# Side chains at the interface of a minibinder and a HotDog domain

A phenylalanine sits in the middle of this site, on a target strand flanked by a helix and a tyrosine-bearing loop. The target is a HotDog ACOT-type domain-containing protein from the PVC group, and the sequence here may be a single domain of it.

Target sequence: MKTYGHHIIVRQEHLNQYGYLFGGHVLSVIDGLAYIASVRTFPGRNFVTRAIEHAEFMAPARLGDLIEFQFGVERVGITSVVVRVKMFVRCGSCKGTGNLSFDGKIVMVCVDAEGCPVPVERRPAK

The starting design, a 63-residue minibinder: SLLRIVIPHRNSKGENLTVEIVVPLGATSEEMFKVFKAEAERKYGKEASQEIIDKFKIHFGVN

A model of the two together, with the target as the first chain:
């Protein structure tokens, strides 16, 4: 499985009232990353999110933390793929990969223009 | 469309607690919190569940 990386810095507009990165924003980011992994693995296809089957929230993130996402297609079905997304939180001076703060599995369904499920893999030419 | 949220927590006694809920993808933070609090209290009781309920609030910003 190919794994992609994405980095962000926690900014003030994404904090909840307690000063931590809002879990809803994390879900929004991972939805976009799952789409990216899907279209990079199956170019020319379109995907919609069917479910987030596992959204495990562990360590909170604070203003100015460096966030690293590692994500990729973990499983391929006939009309769907499962993208695994992990999020690591690092302080600015920490070494290593940081603390795992989110781990999730996102089910993406390949769809046509009408939103109907279609196979993710290309069939042989006629 | 479903969202399965898992909150793990290690309490002050060193015990590992875990609460998992399933809600619709469009659920609000307030809706998720109501389900989460009920499940945490069902699983561990009101006193033992207070810390993990507070952890959920930290992630989802509910009062």
């Amino acid at each position: 499985m190919k794994t992609y990386g994405h980095h962000i810095i926690v900014r003030q507009e994404h904090l909840n009232q307690y000063g931590y990165l809002f879990g809803g924003h994390v879900l929004s980011v991972i939805d976009g990353l799952a789409y990216i992994a899907s279209v990079r693995t199956f170019p020319g296809r379109n995907f919609v999110t069917r479910a987030i089957e596992h959204a495990e929230f562990m360590a909170p993130a604070r203003l100015g933390d460096l966030i690293e996402f590692q994500f990729g297609v973990e499983r391929v079905g006939i009309t769907s793929v499962v993208v695994r997304v992990k999020m690591f939180v690092r302080c600015g001076s920490c070494k290593g990969t940081g603390n795992l703060s989110f781990d999730g599995k996102i089910v993406m369904v390949c769809v046509d223009a009408e939103g109907c499920p279609v196979p993710v893999e290309r069939r042989p030419a006629k | 469309s479903l969202l399965r949220i898992v909150i793990p927590h290690r309490n002050s006694k060193g015990e590992n607690l875990t609460v998992e809920i399933v809600v619709p993808l469009g659920a609000t933070s307030e809706e998720m919190f109501k389900v989460f609090k009920a499940e945490a209290e069902r699983k561990y009781g009101k006193e033992a569940s207070q810390e993990i309920i507070d952890k959920f609030k930290i992630h989802f910003g509910v009062n």

All the structures and outcomes here are computed predictions about the interface, with nothing measured.

At the start, the binder's first strand pairs with the target strand running from I52 to that phenylalanine, F57. The end of the binder's second helix also rests on F57, and its tail reaches the target loop at Q17 and Y18. Each candidate is made from the current lead and compared with it.

## The paired strand and the body behind it

The first candidate combines L2M and V6T, and it scores far below the starting design. Binder L2 has a backbone hydrogen bond to target I52, whereas M2 only grazes target R50. Binder V6 lies against target H54 and E56 and pairs with A55 and F57, but T6 pairs with target I52, H54 and A55.

The strand appears to have slipped along its partner. Binder L3 leaves target L27 for A51, and binder R4 also reaches A51 while forming a salt bridge with target E53. That shift probably explains the drop, though either substitution could cause it.

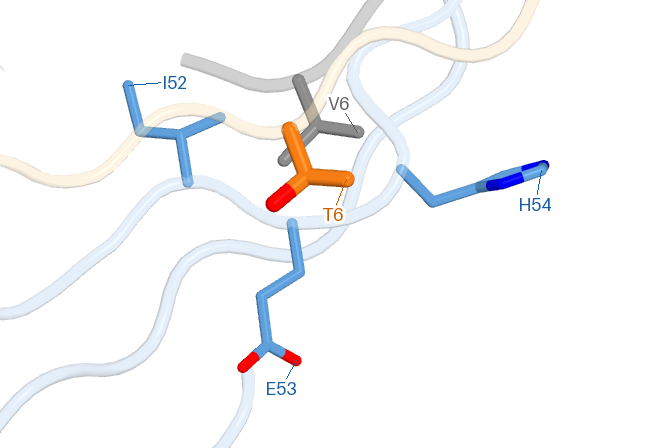
V6T near target I52, E53 and H54, with the old binder laid onto the new pose; in close-ups the old side chain is gray, the new one orange and target residues blue. Only one of the repeated predictions is pictured each time, with dashes for its possible hydrogen bonds; the description keeps to bonds found in a majority of the models.

With A27S, predicted binding is much stronger. Neither alanine nor serine makes a lasting target contact from this binder loop. Elsewhere, binder I7 eases away from target F57, and binder K55 stops packing against target M58. The new hydroxyl might influence the loop's shape, but the contacts don't explain the gain. A27S is carried forward in the current lead.

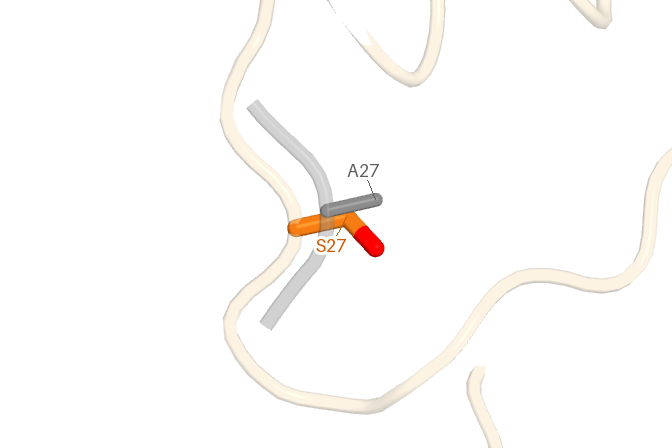
A27S on the binder, with no target residue near enough to draw.

Adding S49A and K57S, both in the binder's second helix, gives a candidate that scores above the current lead. Position 49 has no steady target contact in either form, and both lysine and serine at 57 only brush target N16 and Y18. Binder H59 gains packing against target A59 and loses its hydrogen bond to the M58 backbone, while binder N63 loses its bond to target Q17.

Alanine generally suits a helix better than serine, which may help, but the two effects can't be separated. Both substitutions join A27S in the current lead.

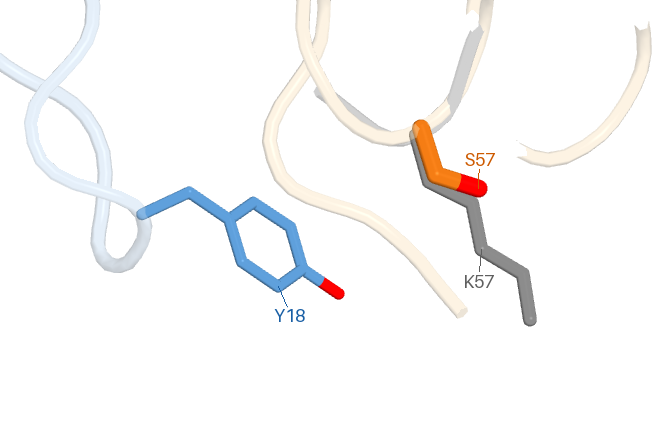
Binder K57S beside target Y18.

## Where strand and helix meet target F57

V6T together with H59Q makes predicted binding weaker. This time binder T6 keeps the pairing with target A55 and F57 and the contact with E56, but it no longer rests on H54. In the helix, binder Q59 keeps histidine's backbone bond to target G23 and its packing against F57 and P60, losing A59. Binder I58 also comes off target P60.

Threonine replaces a valine methyl with a hydroxyl, which may pack less well here, although H59Q could share the cost.

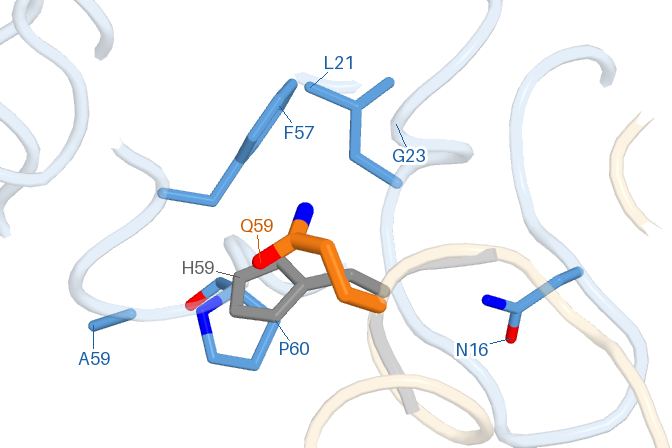
Binder H59Q among target G23, F57, A59 and P60.

A candidate carrying I7S and K55E scores far below the current lead. Beforehand, binder I7 on the strand lightly touches target F57, and binder K55 on the helix hydrogen-bonds to the backbone of target M58. The variant has no reliable predicted pose, so its contacts are unknown. Serine may remove hydrophobic support from the binder's fold, and a glutamate side chain can't donate a hydrogen bond as lysine does. Either could matter.

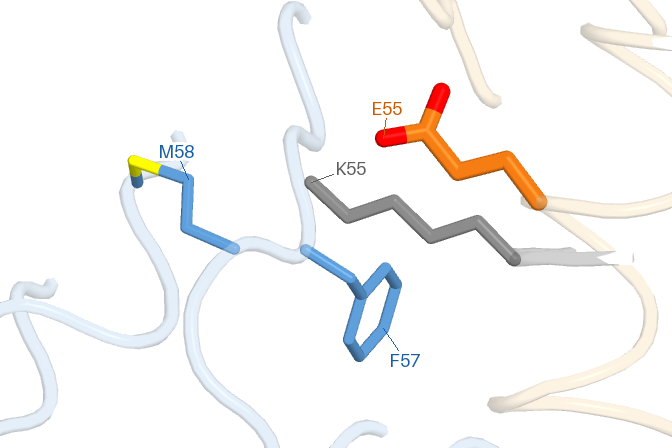
Binder K55E next to target F57 and M58.

Predicted binding is far weaker with F60N alone. Binder F60, at the end of the second helix, lies against target G23 and F57. Glycine has no side chain, so it leaves room for a flat ring to approach the target helix. With asparagine, the binder can't be placed confidently, probably because a small polar amide is a poor replacement for that nonpolar surface.

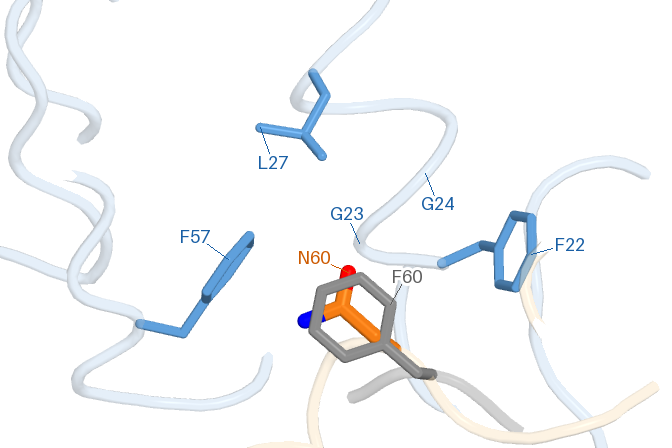
Binder F60N facing target F22, G23, G24, L27 and F57.

R4K, on the binder strand, scores about level with the current lead, which stays in place. Lysine preserves the backbone pairing with target I52 and A55 and the packing against E53. Arginine's hydrogen bonds to target H54 and the E53 backbone disappear, while binder F60 picks up target L27. Those bonds seem dispensable when a long, positive side chain remains beside the target's glutamate.

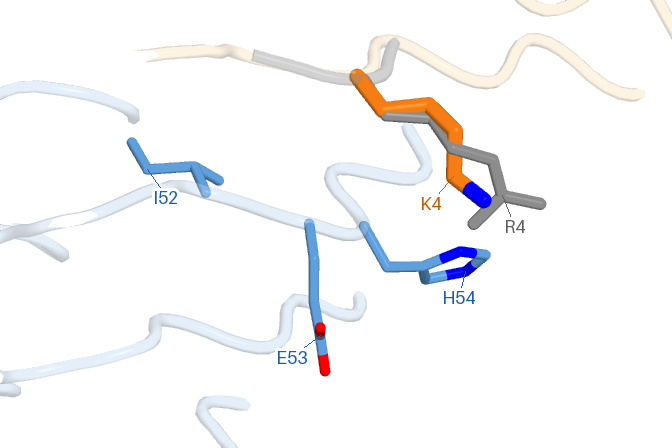
Binder R4K alongside target I52, E53 and H54.

Pairing S1G with F60L gives weaker predicted binding. The binder's first residue only skims target R50 either way, and L60 still contacts target G23 and F57. The difference shows in the tail, where binder G61 and V62 lose their backbone hydrogen bonds to target Q17 and Y18. Binder S57, V62 and N63 instead settle against target Y18, F22 and Q17, respectively.

Leucine may be hydrophobic enough to hold the site while seating the helix end differently, but a contribution from S1G can't be excluded.

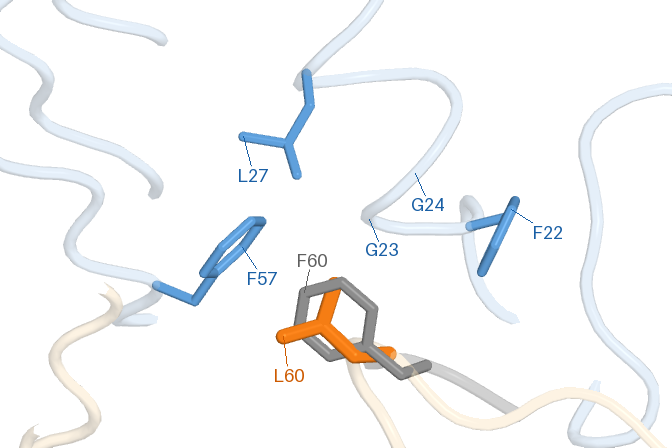
Binder F60L with target G23, L27 and F57 nearby.

The combination of P8Y and F60V scores far below the current lead. Binder P8 normally sits against target E56 and M58, with binder F60 covering target G23 and F57, and no dependable pose emerges once they are replaced. Valine is short, and its branching is unfavorable in helices, while tyrosine needs much more room than proline. Either change could be responsible.

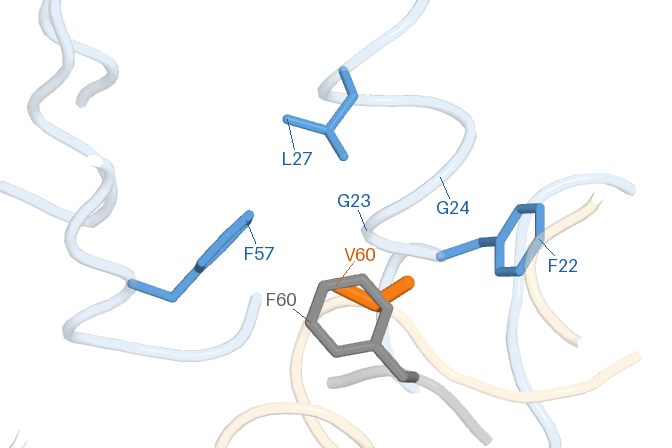
Binder F60V opposite target F22, G23, L27 and F57.

## The target loop and the I52 side of the strand

S57W weakens predicted binding. Where binder S57 hardly reaches target N16 and Y18, tryptophan packs against Y18. However, binder K55 loses its hydrogen bond to target M58, and the backbones of binder G61 and V62 lose theirs to target Q17 and Y18. The bulky ring seems to disturb polar contacts that are worth more than the packing it adds.

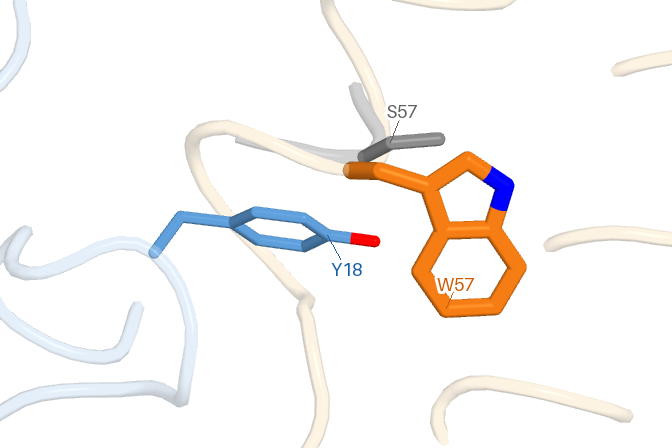
Binder S57W next to target Y18.

When R4I and G61I are made together, the candidate scores far below the current lead. Binder R4 had paired with the target strand and lain against E53, and the backbone of binder G61 had bonded to target Q17. The new pose is too uncertain to read. Isoleucine removes the charge at position 4 and restricts the backbone at 61, where the tail may need glycine's freedom to turn out of the helix.

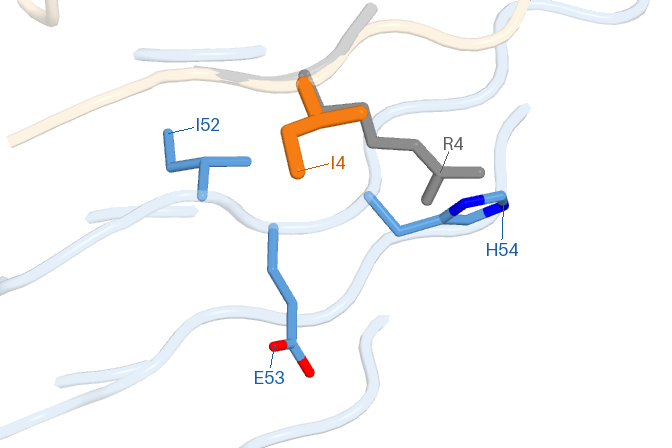
Binder R4I near target I52, E53 and H54, with the variant laid onto the earlier design's pose.

For L25Q, in a binder loop, predicted binding is much weaker. Leucine makes a nonpolar contact with target I52, whereas glutamine hydrogen-bonds to the backbone of target T49. The strand pairing changes too: binder L2 and R4 lose backbone bonds to target I52 and A55, respectively, and binder L3 leaves target L27.

As in the first candidate, binder L3 and R4 move onto target A51, and R4 forms a salt bridge with target E53. This suggests that leucine helps hold the strand in register, and that new polar contacts don't make up for a slip.

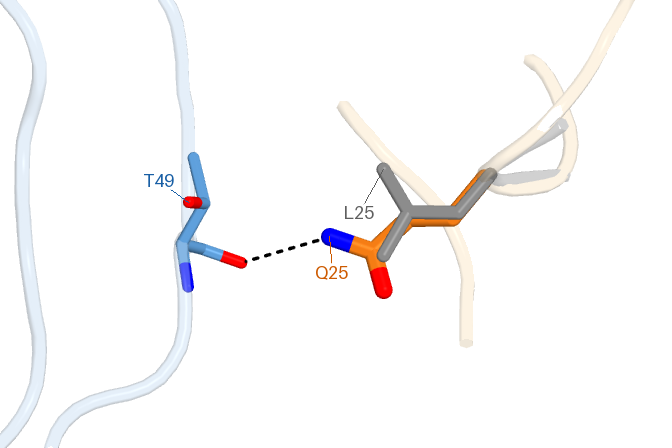
Binder L25Q by target T49, with the old binder laid onto the new pose.

## The nonpolar patch and its borders

F60G scores far below the current lead. It removes the whole side chain that the binder lays against target G23 and F57, and the complex is no longer predicted with confidence. Glycine may also loosen the helix end. Together with F60N, this points to a need for substantial hydrophobic bulk at binder position 60.

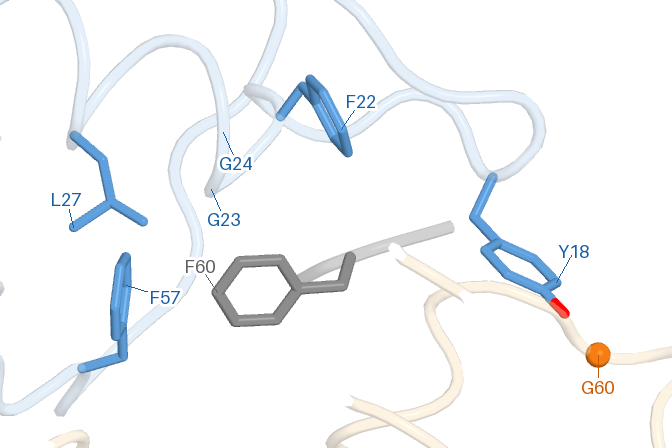
Binder F60G near target G23, L27 and F57, with the variant laid onto the earlier design's pose.

Predicted binding comes out weaker with R4H. Binder H4 keeps the pairing with target I52 and A55, the packing against E53 and the bond to its backbone. The bond to target H54 goes, and binder F60 gains target L27. R4K shares those last changes at no evident cost, so a likelier explanation is that histidine is shorter and mostly uncharged beside the acidic target E53.

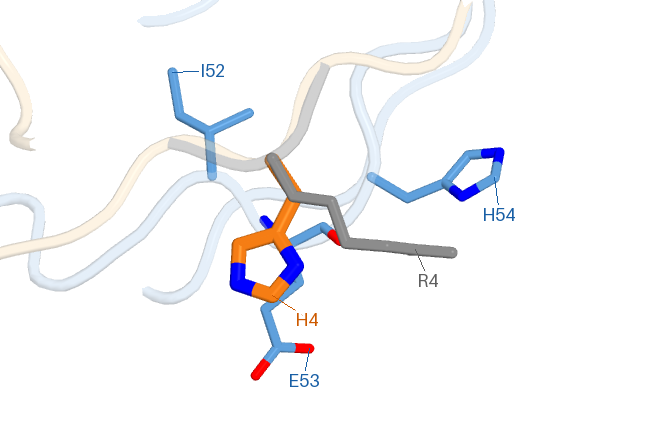
Binder R4H across from target I52, E53 and H54.

L3F plus L25I yields a candidate that scores far below the current lead. Binder F3 contacts target L27 and I52, as leucine does, and binder F60 also reaches L27. Binder I25, however, loses target I52 and only grazes T49. That loss echoes L25Q and suggests that shape matters at position 25 as well as hydrophobicity, though the larger ring at position 3 could be what pushes the loop away.

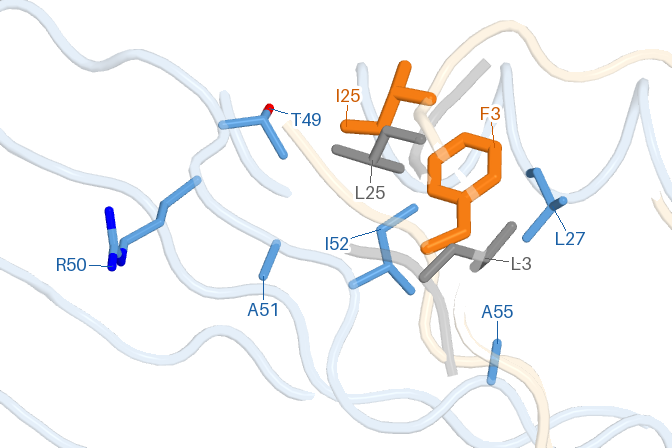
Binder L3F and L25I around target L27, T49 and I52.

With S57D and V62F, predicted binding is far weaker. Binder D57 turns serine's faint touch into packing and a hydrogen bond with target Y18, and binder F60 gains target L27. In the tail, binder F62 loses valine's backbone bond to Y18 and merely brushes target Q17, while binder G61 loses its bond to Q17. As with S57W, closer contact from position 57 accompanies lost tail bonds, although here V62F could equally be the cause.

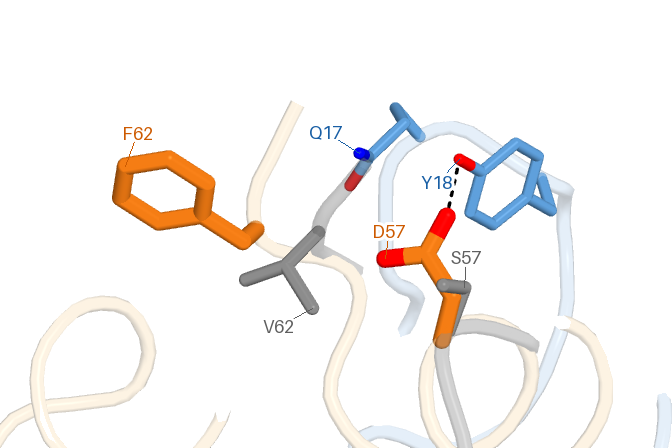
Binder S57D and V62F beside target Q17 and Y18.

The strand substitutions L2Y and L3W together score far below the current lead. Binder Y2 keeps the backbone bond to target I52 and adds packing against A51. Binder W3 retains leucine's contacts with target L27 and I52, and binder I5 now reaches L27 too. Despite the extra packing, binder L25 comes off target I52. Both candidates with an aromatic residue at position 3 lose that contact, so crowding is plausible, but neither tests position 3 alone.

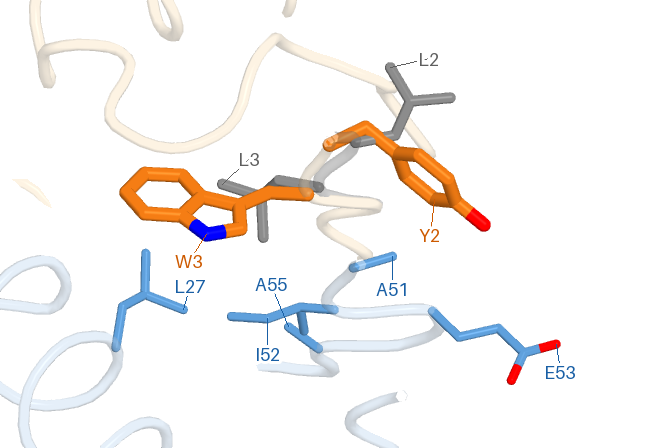
Binder L2Y and L3W near target L27, A51 and I52.

## The helix beside target M58 and P60

I58V with H59Q leaves predicted binding essentially unchanged, and the current lead is kept. Binder V58 retains the backbone bond to target N16 and the packing against Y20, while trading P60 for Y18. Binder Q59 again holds target G23, F57 and P60 and gives up A59. The tolerance of H59Q here hints that V6T is the costly part of the earlier pair, though neither is tested alone.

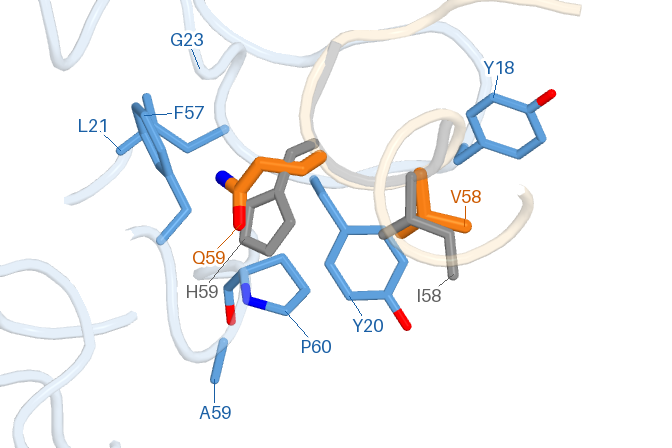
Binder I58V and H59Q among target Y18, Y20, F57, A59 and P60.

K55I scores below the current lead. Binder K55 hydrogen-bonds to the backbone of target M58, whereas isoleucine makes no lasting target contact. With no other contacts changing, the likely cause is the loss of lysine's reach and its hydrogen-bond donor, which also fits the candidate containing K55E.

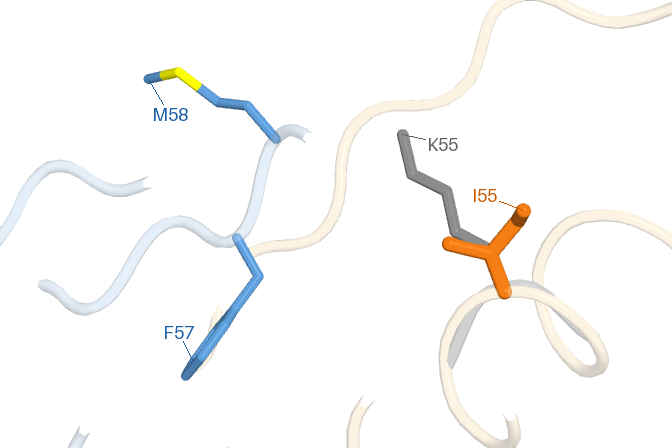
Binder K55I by target F57 and M58.

## What this target wants from a binder

The best design carries A27S, S49A and K57S. It scores far above the start, and its interface is confidently predicted.

Final sequence: SLLRIVIPHRNSKGENLTVEIVVPLGSTSEEMFKVFKAEAERKYGKEAAQEIIDKFSIHFGVN

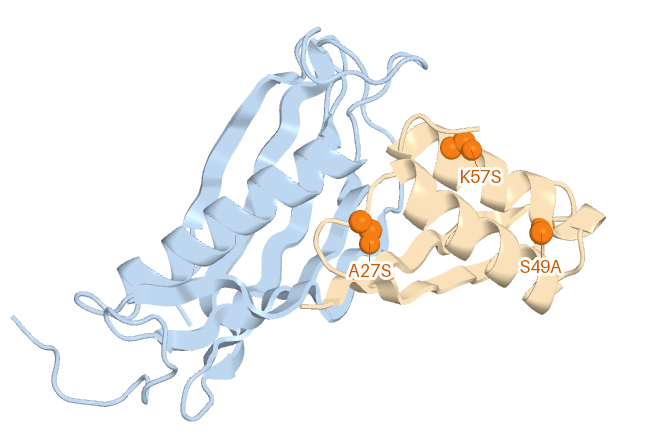
The whole final complex, with the target pale blue, the binder pale orange and side chains that differ from the start as orange spheres.

The predictions favor a binder strand held in register, with the backbones of L2, R4 and V6 paired to target I52, A55 and F57. Leucines at binder positions 3 and 25 cover target I52, while binder V6 and P8 pack farther along the strand. Position 4 does best with a long, positive side chain, either arginine or lysine.

On the binder helix, they favor phenylalanine at 60 against target G23 and F57, and lysine at 55 reaching the target M58 backbone. Binder positions 58 and 59 tolerate valine and glutamine together. A small serine at binder 57 is compatible with the tail's backbone bonds from G61 and V62 to target Q17 and Y18. Binder S27 is worth keeping although contacts don't explain its benefit, and A49 is supported only in combination with S57.

On the binder, the predictions argue against a small or polar residue at 60, glutamine at 25, isoleucine at 55 and tryptophan at 57. Paired substitutions also cast doubt on aromatics at 3 and threonine at 6. Added contacts tend to come with weaker predicted binding when the strand slips, position 25 leaves target I52, or the tail loses its hydrogen bonds.